Minibinder mutations against a Paenibacillus STAS/SEC14 domain-containing protein

The target was a STAS/SEC14 domain-containing protein from Paenibacillus.

Target sequence: MAITKDESNWPIISLSLGENFDQETVEEYIAYWEELLSRQSPFGLIMLHSSEKNARPERAVTQLYMNWCKRNKHEIAQYCSGIAVVMQNAKLLALYKPVTAVSTKRTYGCPGGAFAKEVEAVKWLEEQLAQASSVAKI

Starting minibinder: SQEAEERRLSAELMRILESYTAADLKEAIRQAAGMPPPAVVPSYTDRLLLAAVIEKVKTDPKIFAEFTEKELKDAEELLKELEEYDALFD

Computed backbone of the complex, before any changes:
Amino acid sequence: MAITKDESNWPIISLSLGENFDQETVEEYIAYWEELLSRQSPFGLIMLHSSEKNARPERAVTQLYMNWCKRNKHEIAQYCSGIAVVMQNAKLLALYKPVTAVSTKRTYGCPGGAFAKEVEAVKWLEEQLAQASSVAKI
Amino acid sequence: SQEAEERRLSAELMRILESYTAADLKEAIRQAAGMPPPAVVPSYTDRLLLAAVIEKVKTDPKIFAEFTEKELKDAEELLKELEEYDALFD
């Protein structure tokens, strides 16, 4: 199991990855994205960053995922109200925090944020979900 | 504009990097080399971060002395790869 999924706080989902992002893992992750989108209901994602060493993916694996994101950006933006990255390493967080929103918007089409703690990410996503619901009703 | 925002973000990254050691910069390169989307912000972030890290290494003589030619070459090759991924979204 390359991806750990915690949906106990739906519509907020916490994800964490294993140490390898190989062909099998990217296919599982894409299938999960497709299943989430098929629900046609707003959600928010927390991506738990591991400080453990990650192997660099093969180029073909990264291209597969990034091409999938490009093809599905409109649908992602329709249902994913935000993506929050949780990073416990303070120096990495300081580097990622100023760029996360622009980069998430570019790749996924939705708001993005970077946080030190999961509780902060949850509070932020609750705000994003509330804003998305308000716009959709109008 | 996109260009103005990238210059602002790059300048902010360079200010943050003022306090970073060579070990910190090597760790940042290692993180940028990992899986881009779920554990790390997408390739646009890693491209901007890595470009700033490479600039810091090249312009700080004490840090430059702690990098091998291979380490710099590998980081520059990674930057090219990240630029290719980011270009998918142009």

All structures and changes in binding described here were computational predictions, and none was confirmed by measurement.

The first mutant carried L78->D and D90->Q, and as a result predicted affinity was neither gained nor lost. Binder L78, in helix 5, had rested against target R56, and the terminal D90 had formed a salt bridge with target R106. Both replacements only grazed those arginines, and binder E81 lost its salt bridge to target R59. These contacts seemed dispensable, and the starting design remained the parent sequence.

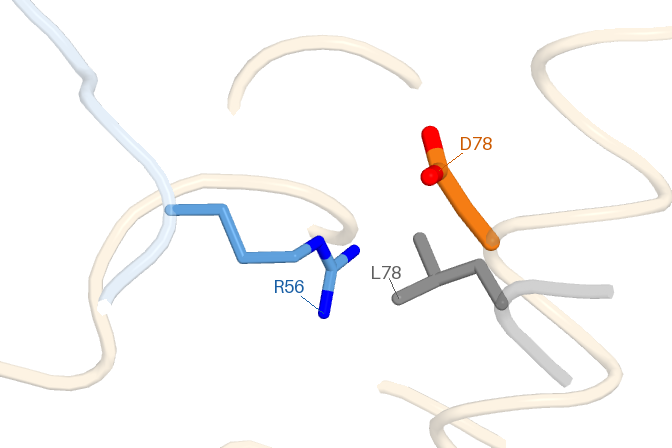
L78->D beside target R56, with the old side chain in gray, the new one in orange and the target in blue. Here and below, any dashes link polar atoms that lie close in one sampled model; the text goes by what most predictions agree on, which may be fewer bonds.

The E12->D, L49->I mutant was predicted to be just as able to bind, and was not kept. The shorter aspartate in helix 1 no longer reached target P98. In helix 3, isoleucine covered target L95 and Y96 as leucine had, an unsurprising result for two hydrophobic side chains of the same size.

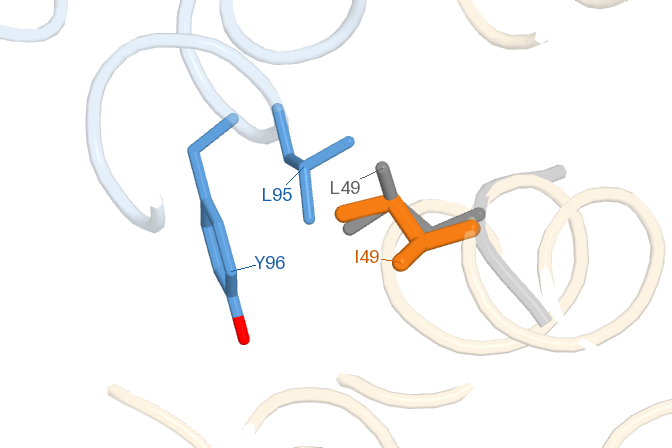
L49->I with target L95 and Y96.

For the loop mutations M35->F and V40->F, the computed outlook was likely neutral. Binder residue 35 exchanged target F21 and P57 for H49 and N54, while the ring at 40 only brushed target Y108. The added aromatic bulk apparently did little beyond rearranging contacts, and the parent sequence stayed.

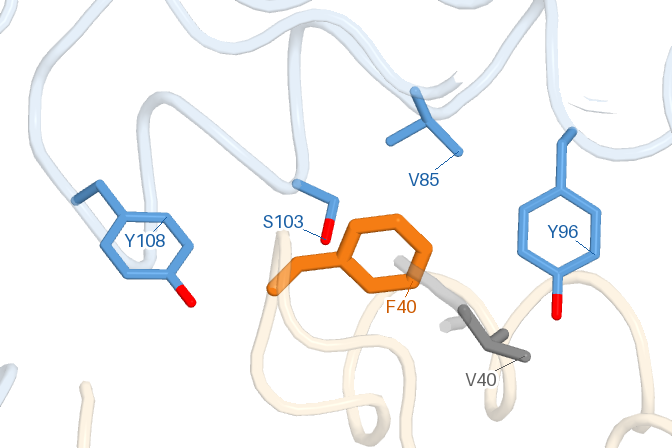
V40->F near target Y96, S103 and Y108, with the old binder overlaid on the new pose.

The model suggested that P38->G with L49->V left affinity higher than before. The loop proline had made no consistent contact, and glycine came just within reach of target L17, M47 and L48. Valine kept leucine's partners, target L95 and Y96, although binder Y20 slipped off L95. Such small contact changes hardly explained the gain. Removing a rigid proline may have let the loop settle better, but neither mutation was tested alone. Both entered the parent sequence.

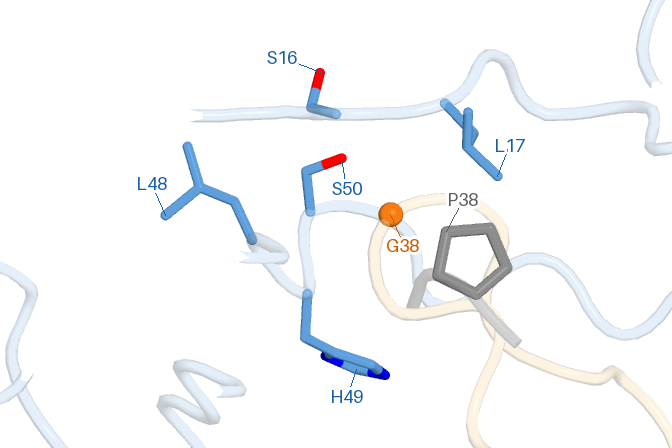
P38->G near target L17, L48 and H49, with the old binder overlaid on the new pose.

Next to this new parent sequence, the E12->I, V49->M mutant was predicted to bind equally well. Isoleucine lay against target P98 as glutamate had, methionine stayed on target L95 and Y96, and binder Y20 returned to L95. Position 49 appeared to accept several hydrophobic shapes. Neither mutation was kept.

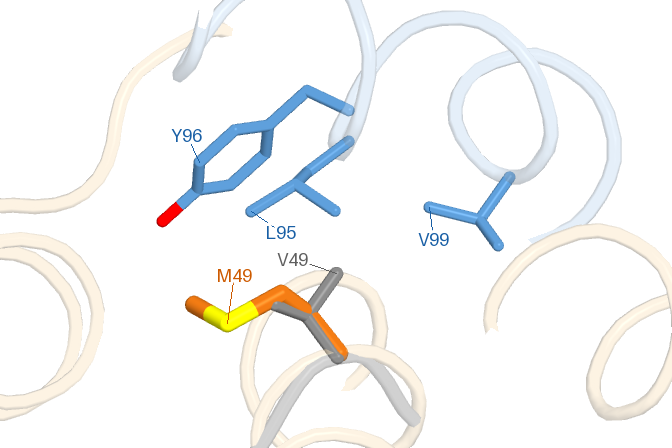
V49->M with target L95, Y96 and V99.

As a result of L9->E and E84->N, predicted affinity fell, and the pair was dropped. Binder L9, in helix 1, had covered target V99 and V102, whereas glutamate held only V99. In helix 5, asparagine gave up the salt bridge from E84 to target R59. Placing a charge against a hydrophobic patch could have been costly, as could losing the ion pair, and this mutant could not separate the two.

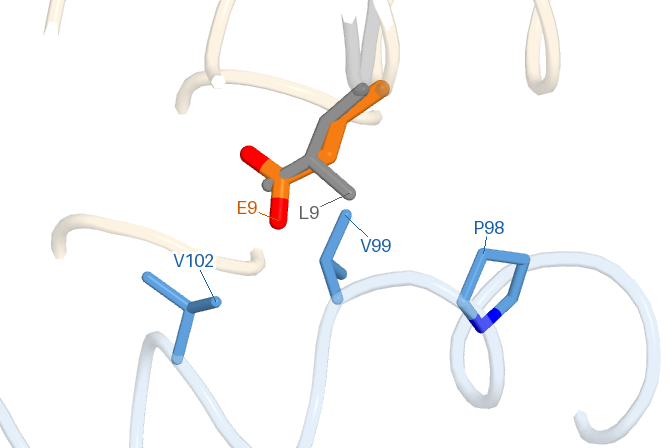
L9->E with target P98, V99 and V102.

The P37->R, F89->S mutant was expected to leave binding as strong as before, and was set aside. Loop residue 37 switched from target L17 to H49. Binder F89, at the end of helix 5, had nestled among target M66, C69, K70, R106 and T107, but serine only skimmed M66, and nearby backbone hydrogen bonds to K70 and R106 disappeared. Binder P36 and Y85 gained contacts, yet it was unclear why so large a loss was tolerated.

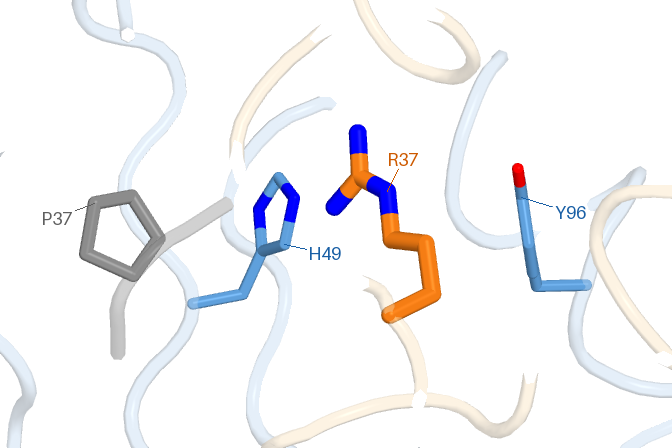
P37->R near target H49 and Y96, with the old binder overlaid on the new pose.

With V41->I and Y44->T, the predicted effect was likely neutral, so the parent sequence stood. Loop residue 41 had no lasting contact in either form. Binder Y44, in helix 3, had leaned on target V102, S103 and R106. Threonine lost V102 but added a hydrogen bond to R106, possibly an even trade.

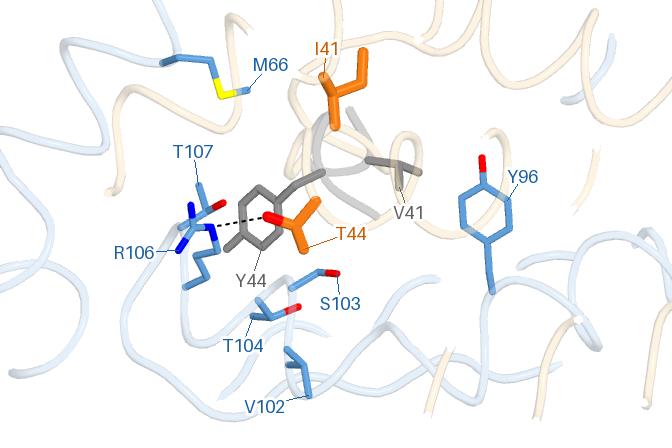
Y44->T and V41->I with target Y96, V102, S103 and R106.

The model suggested that G34->D with P36->E left affinity where it was. At the end of helix 2, aspartate sat against target N54, which glycine had scarcely reached, while the loop glutamate lost proline's contact with target H49. Neither acid found a positively charged partner, and neither was carried forward.

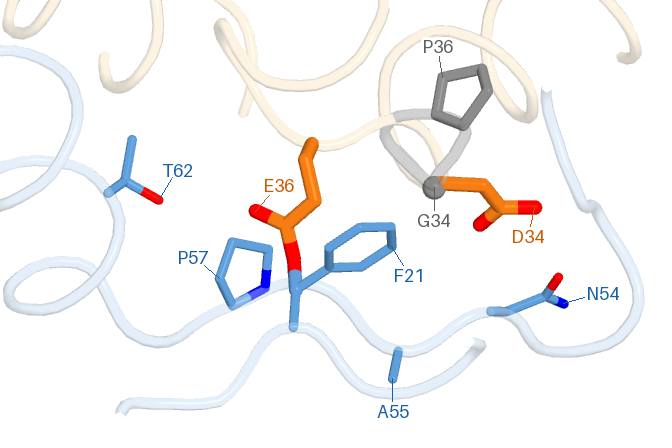
P36->E and G34->D near target F21, N54 and P57, with the old binder overlaid on the new pose.

Compared with the parent sequence, the Y44->E, D46->P mutant bound equally well in the prediction and was not adopted. Glutamate exchanged contact with target V102 for a salt bridge to target R106. Proline could not make aspartate's hydrogen bond to target Y96, but lay against that residue instead. Proline is often tolerated in a helix's first turn, which may have applied here in helix 3.

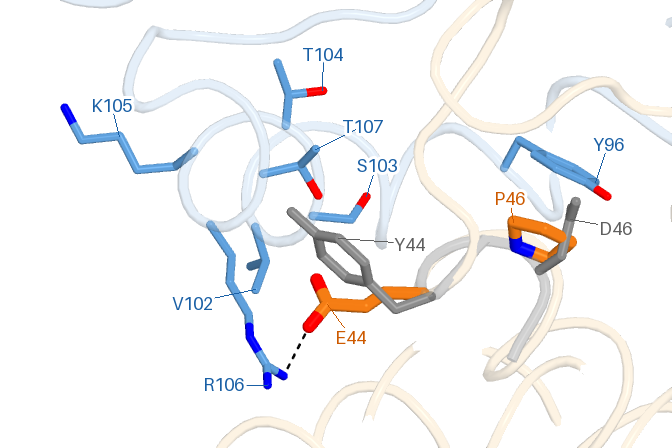
Y44->E and D46->P with target Y96, V102, S103 and R106.

After Q31->E and F89->L, modelled affinity neither rose nor fell, and the parent sequence was unchanged. In helix 2, glutamate preserved the similarly shaped glutamine's hydrogen bond to target H49 and its contact with target L92. Leucine at 89 held target M66, R106 and T107 but let go of C69 and K70, while binder D90 gained a backbone hydrogen bond to K70.

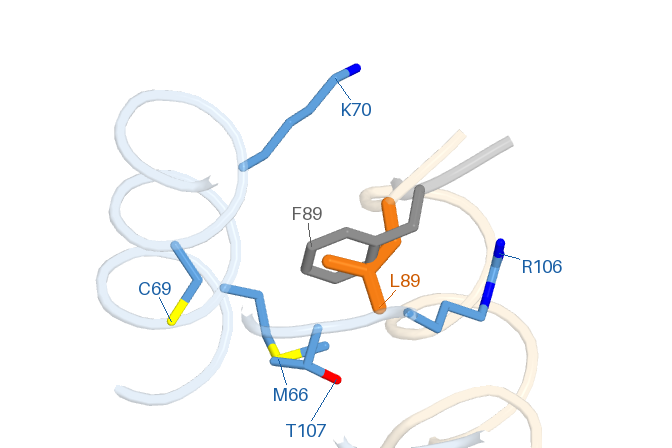
F89->L with target M66, C69, K70, R106 and T107.

Pairing M35->W with F89->L was predicted to leave the binder just as able to bind. Methionine had touched only target P57 in the parent sequence, and tryptophan extended to target F21 and Y65 as well. Leucine behaved as in the previous mutant. A larger ring at 35 again brought no evident benefit, and the pair was not retained.

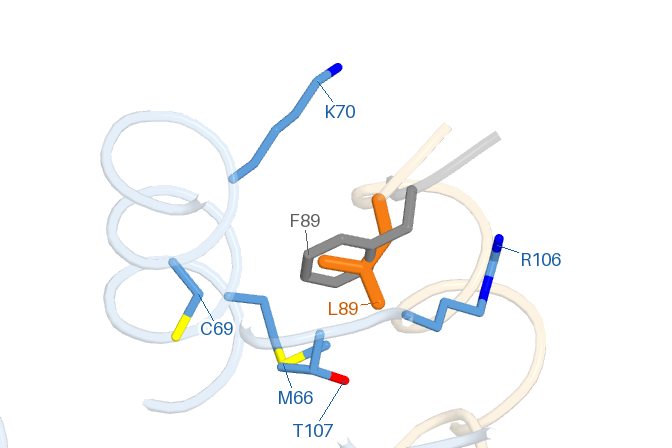
F89->L in this mutant, among target M66, C69, K70, R106 and T107.

For D24->P with L78->H, the modelled outlook was likely neutral. Proline in helix 2 stayed against target K91 without aspartate's salt bridge, and histidine took over leucine's place on target R56. The bridge may have been worth little, as is common for ion pairs exposed to water. The parent sequence stayed.

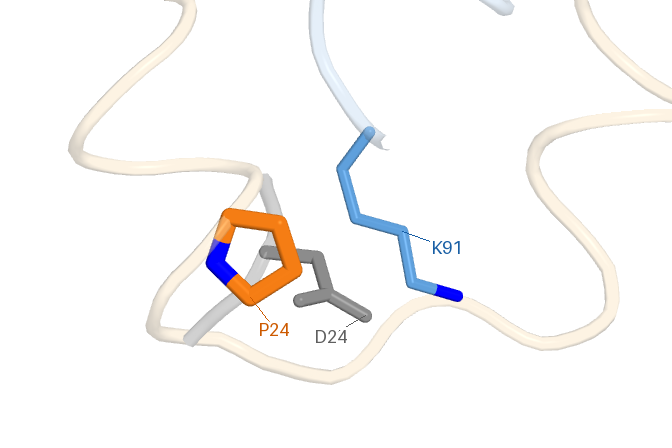
D24->P beside target K91.

According to the model, Y44->P with L88->E left affinity unchanged, and neither was kept. Proline retained target R106 but lost V102 and S103. In helix 5, residue 88 gave up its contact with target M66 and its backbone hydrogen bond to target K70, gaining a salt bridge to target R59 and a hydrogen bond to target Q63. The new polar contacts may have offset the losses.

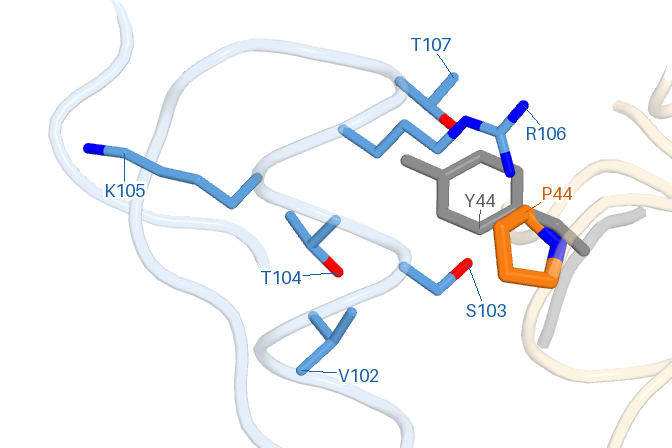
Y44->P with target V102, S103 and R106.

Next to the parent sequence, the S43->V, T45->A mutant was predicted to bind better. At the start of helix 3, serine had hardly reached target M66, whereas valine sat against it, a good chemical match for methionine. Alanine at 45 kept target Y96, lost target V99, and replaced threonine's hydrogen bond to target S103 with a backbone one.

Contacts in the preceding loop changed too: binder P36 met target F21, P37 met target T62, and G38 made a backbone hydrogen bond to target Y108, while V40 left target F21 and Y29. Better hydrophobic packing or a better seated loop could have explained the gain, though neither mutation could be credited alone. Both joined the parent sequence.

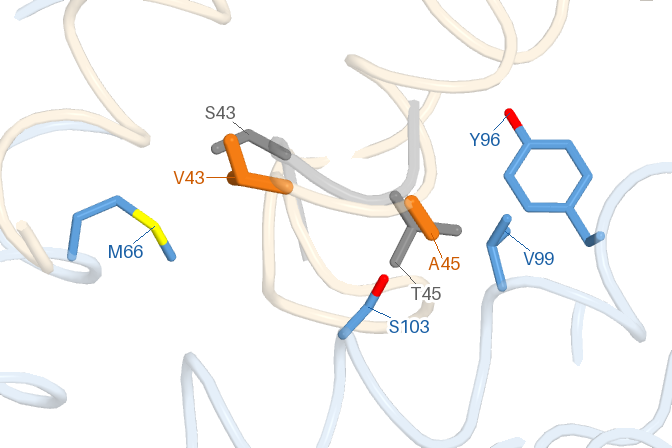
T45->A and S43->V with target M66, Y96, V99 and S103.

As a result of D24->P and G38->A, computed affinity was neither gained nor lost, and the updated parent sequence stood. Proline again removed the salt bridge to target K91. Alanine kept glycine's backbone hydrogen bond to target Y108 and added contact with target Y65, suggesting that position 38 did not strictly need glycine.

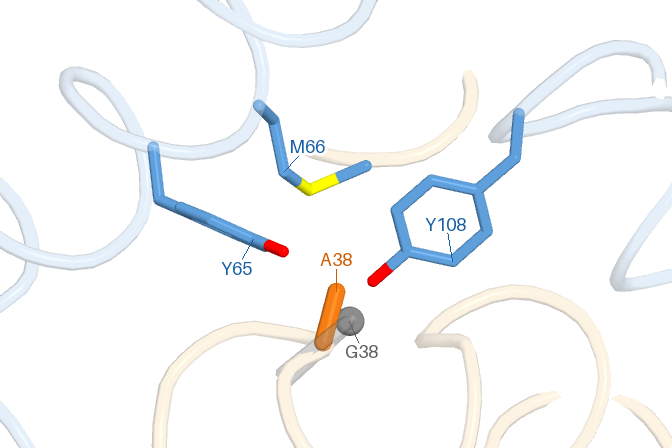
G38->A with target Y65, M66 and Y108.

The Y44->E, F89->M mutant was expected to bind as well as the parent sequence, and did not replace it. Glutamate once more traded target V102 for a salt bridge with target R106. Methionine, flexible and hydrophobic, kept phenylalanine's contacts with target M66, C69, K70 and T107, missing only R106.

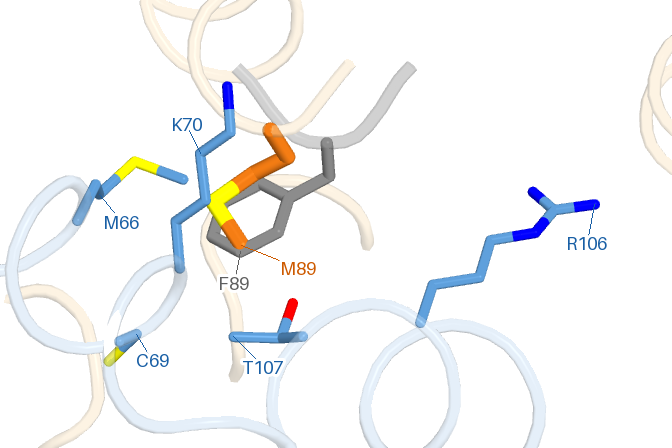
F89->M with target M66, C69, K70, R106 and T107.

The best design overall carried P38->G, S43->V, T45->A and L49->V. It was predicted to bind far better than the starting design, with a confidently modelled interface.

Final sequence: SQEAEERRLSAELMRILESYTAADLKEAIRQAAGMPPGAVVPVYADRLVLAAVIEKVKTDPKIFAEFTEKELKDAEELLKELEEYDALFD

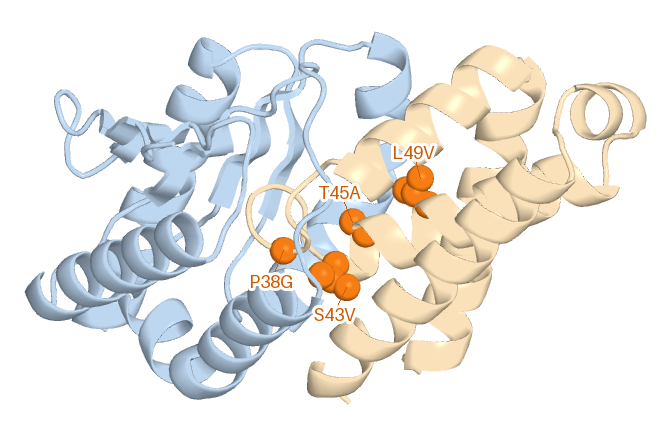
The final complex, with the target in pale blue, the binder in pale orange and the side chains that differ from the start as orange spheres.

Taken together, the predictions favored hydrophobic binder residues at 9, 13, 17, 48 and 49 over target L95, Y96 and V99, with some freedom of shape at 49. They also favored a small residue, glycine or alanine, at binder position 38 near target Y108, and valine at 43 against target M66 together with alanine at 45 beside target Y96 and S103. The gains came from paired mutations, so each position's share remained an inference.

Around that core, the best design placed binder Q31 on target H49, Y44 and F89 by target R106, and acidic side chains opposite target R56, R59, K91 and R106. Binder positions 24, 44, 78 and 89 accepted quite different side chains, and larger aromatics at 35 or 40 brought no predicted gain. The combination to avoid was a charge at binder position 9 with loss of the acid at 84, so the predictions favored keeping leucine against target V99 and glutamate opposite target R59.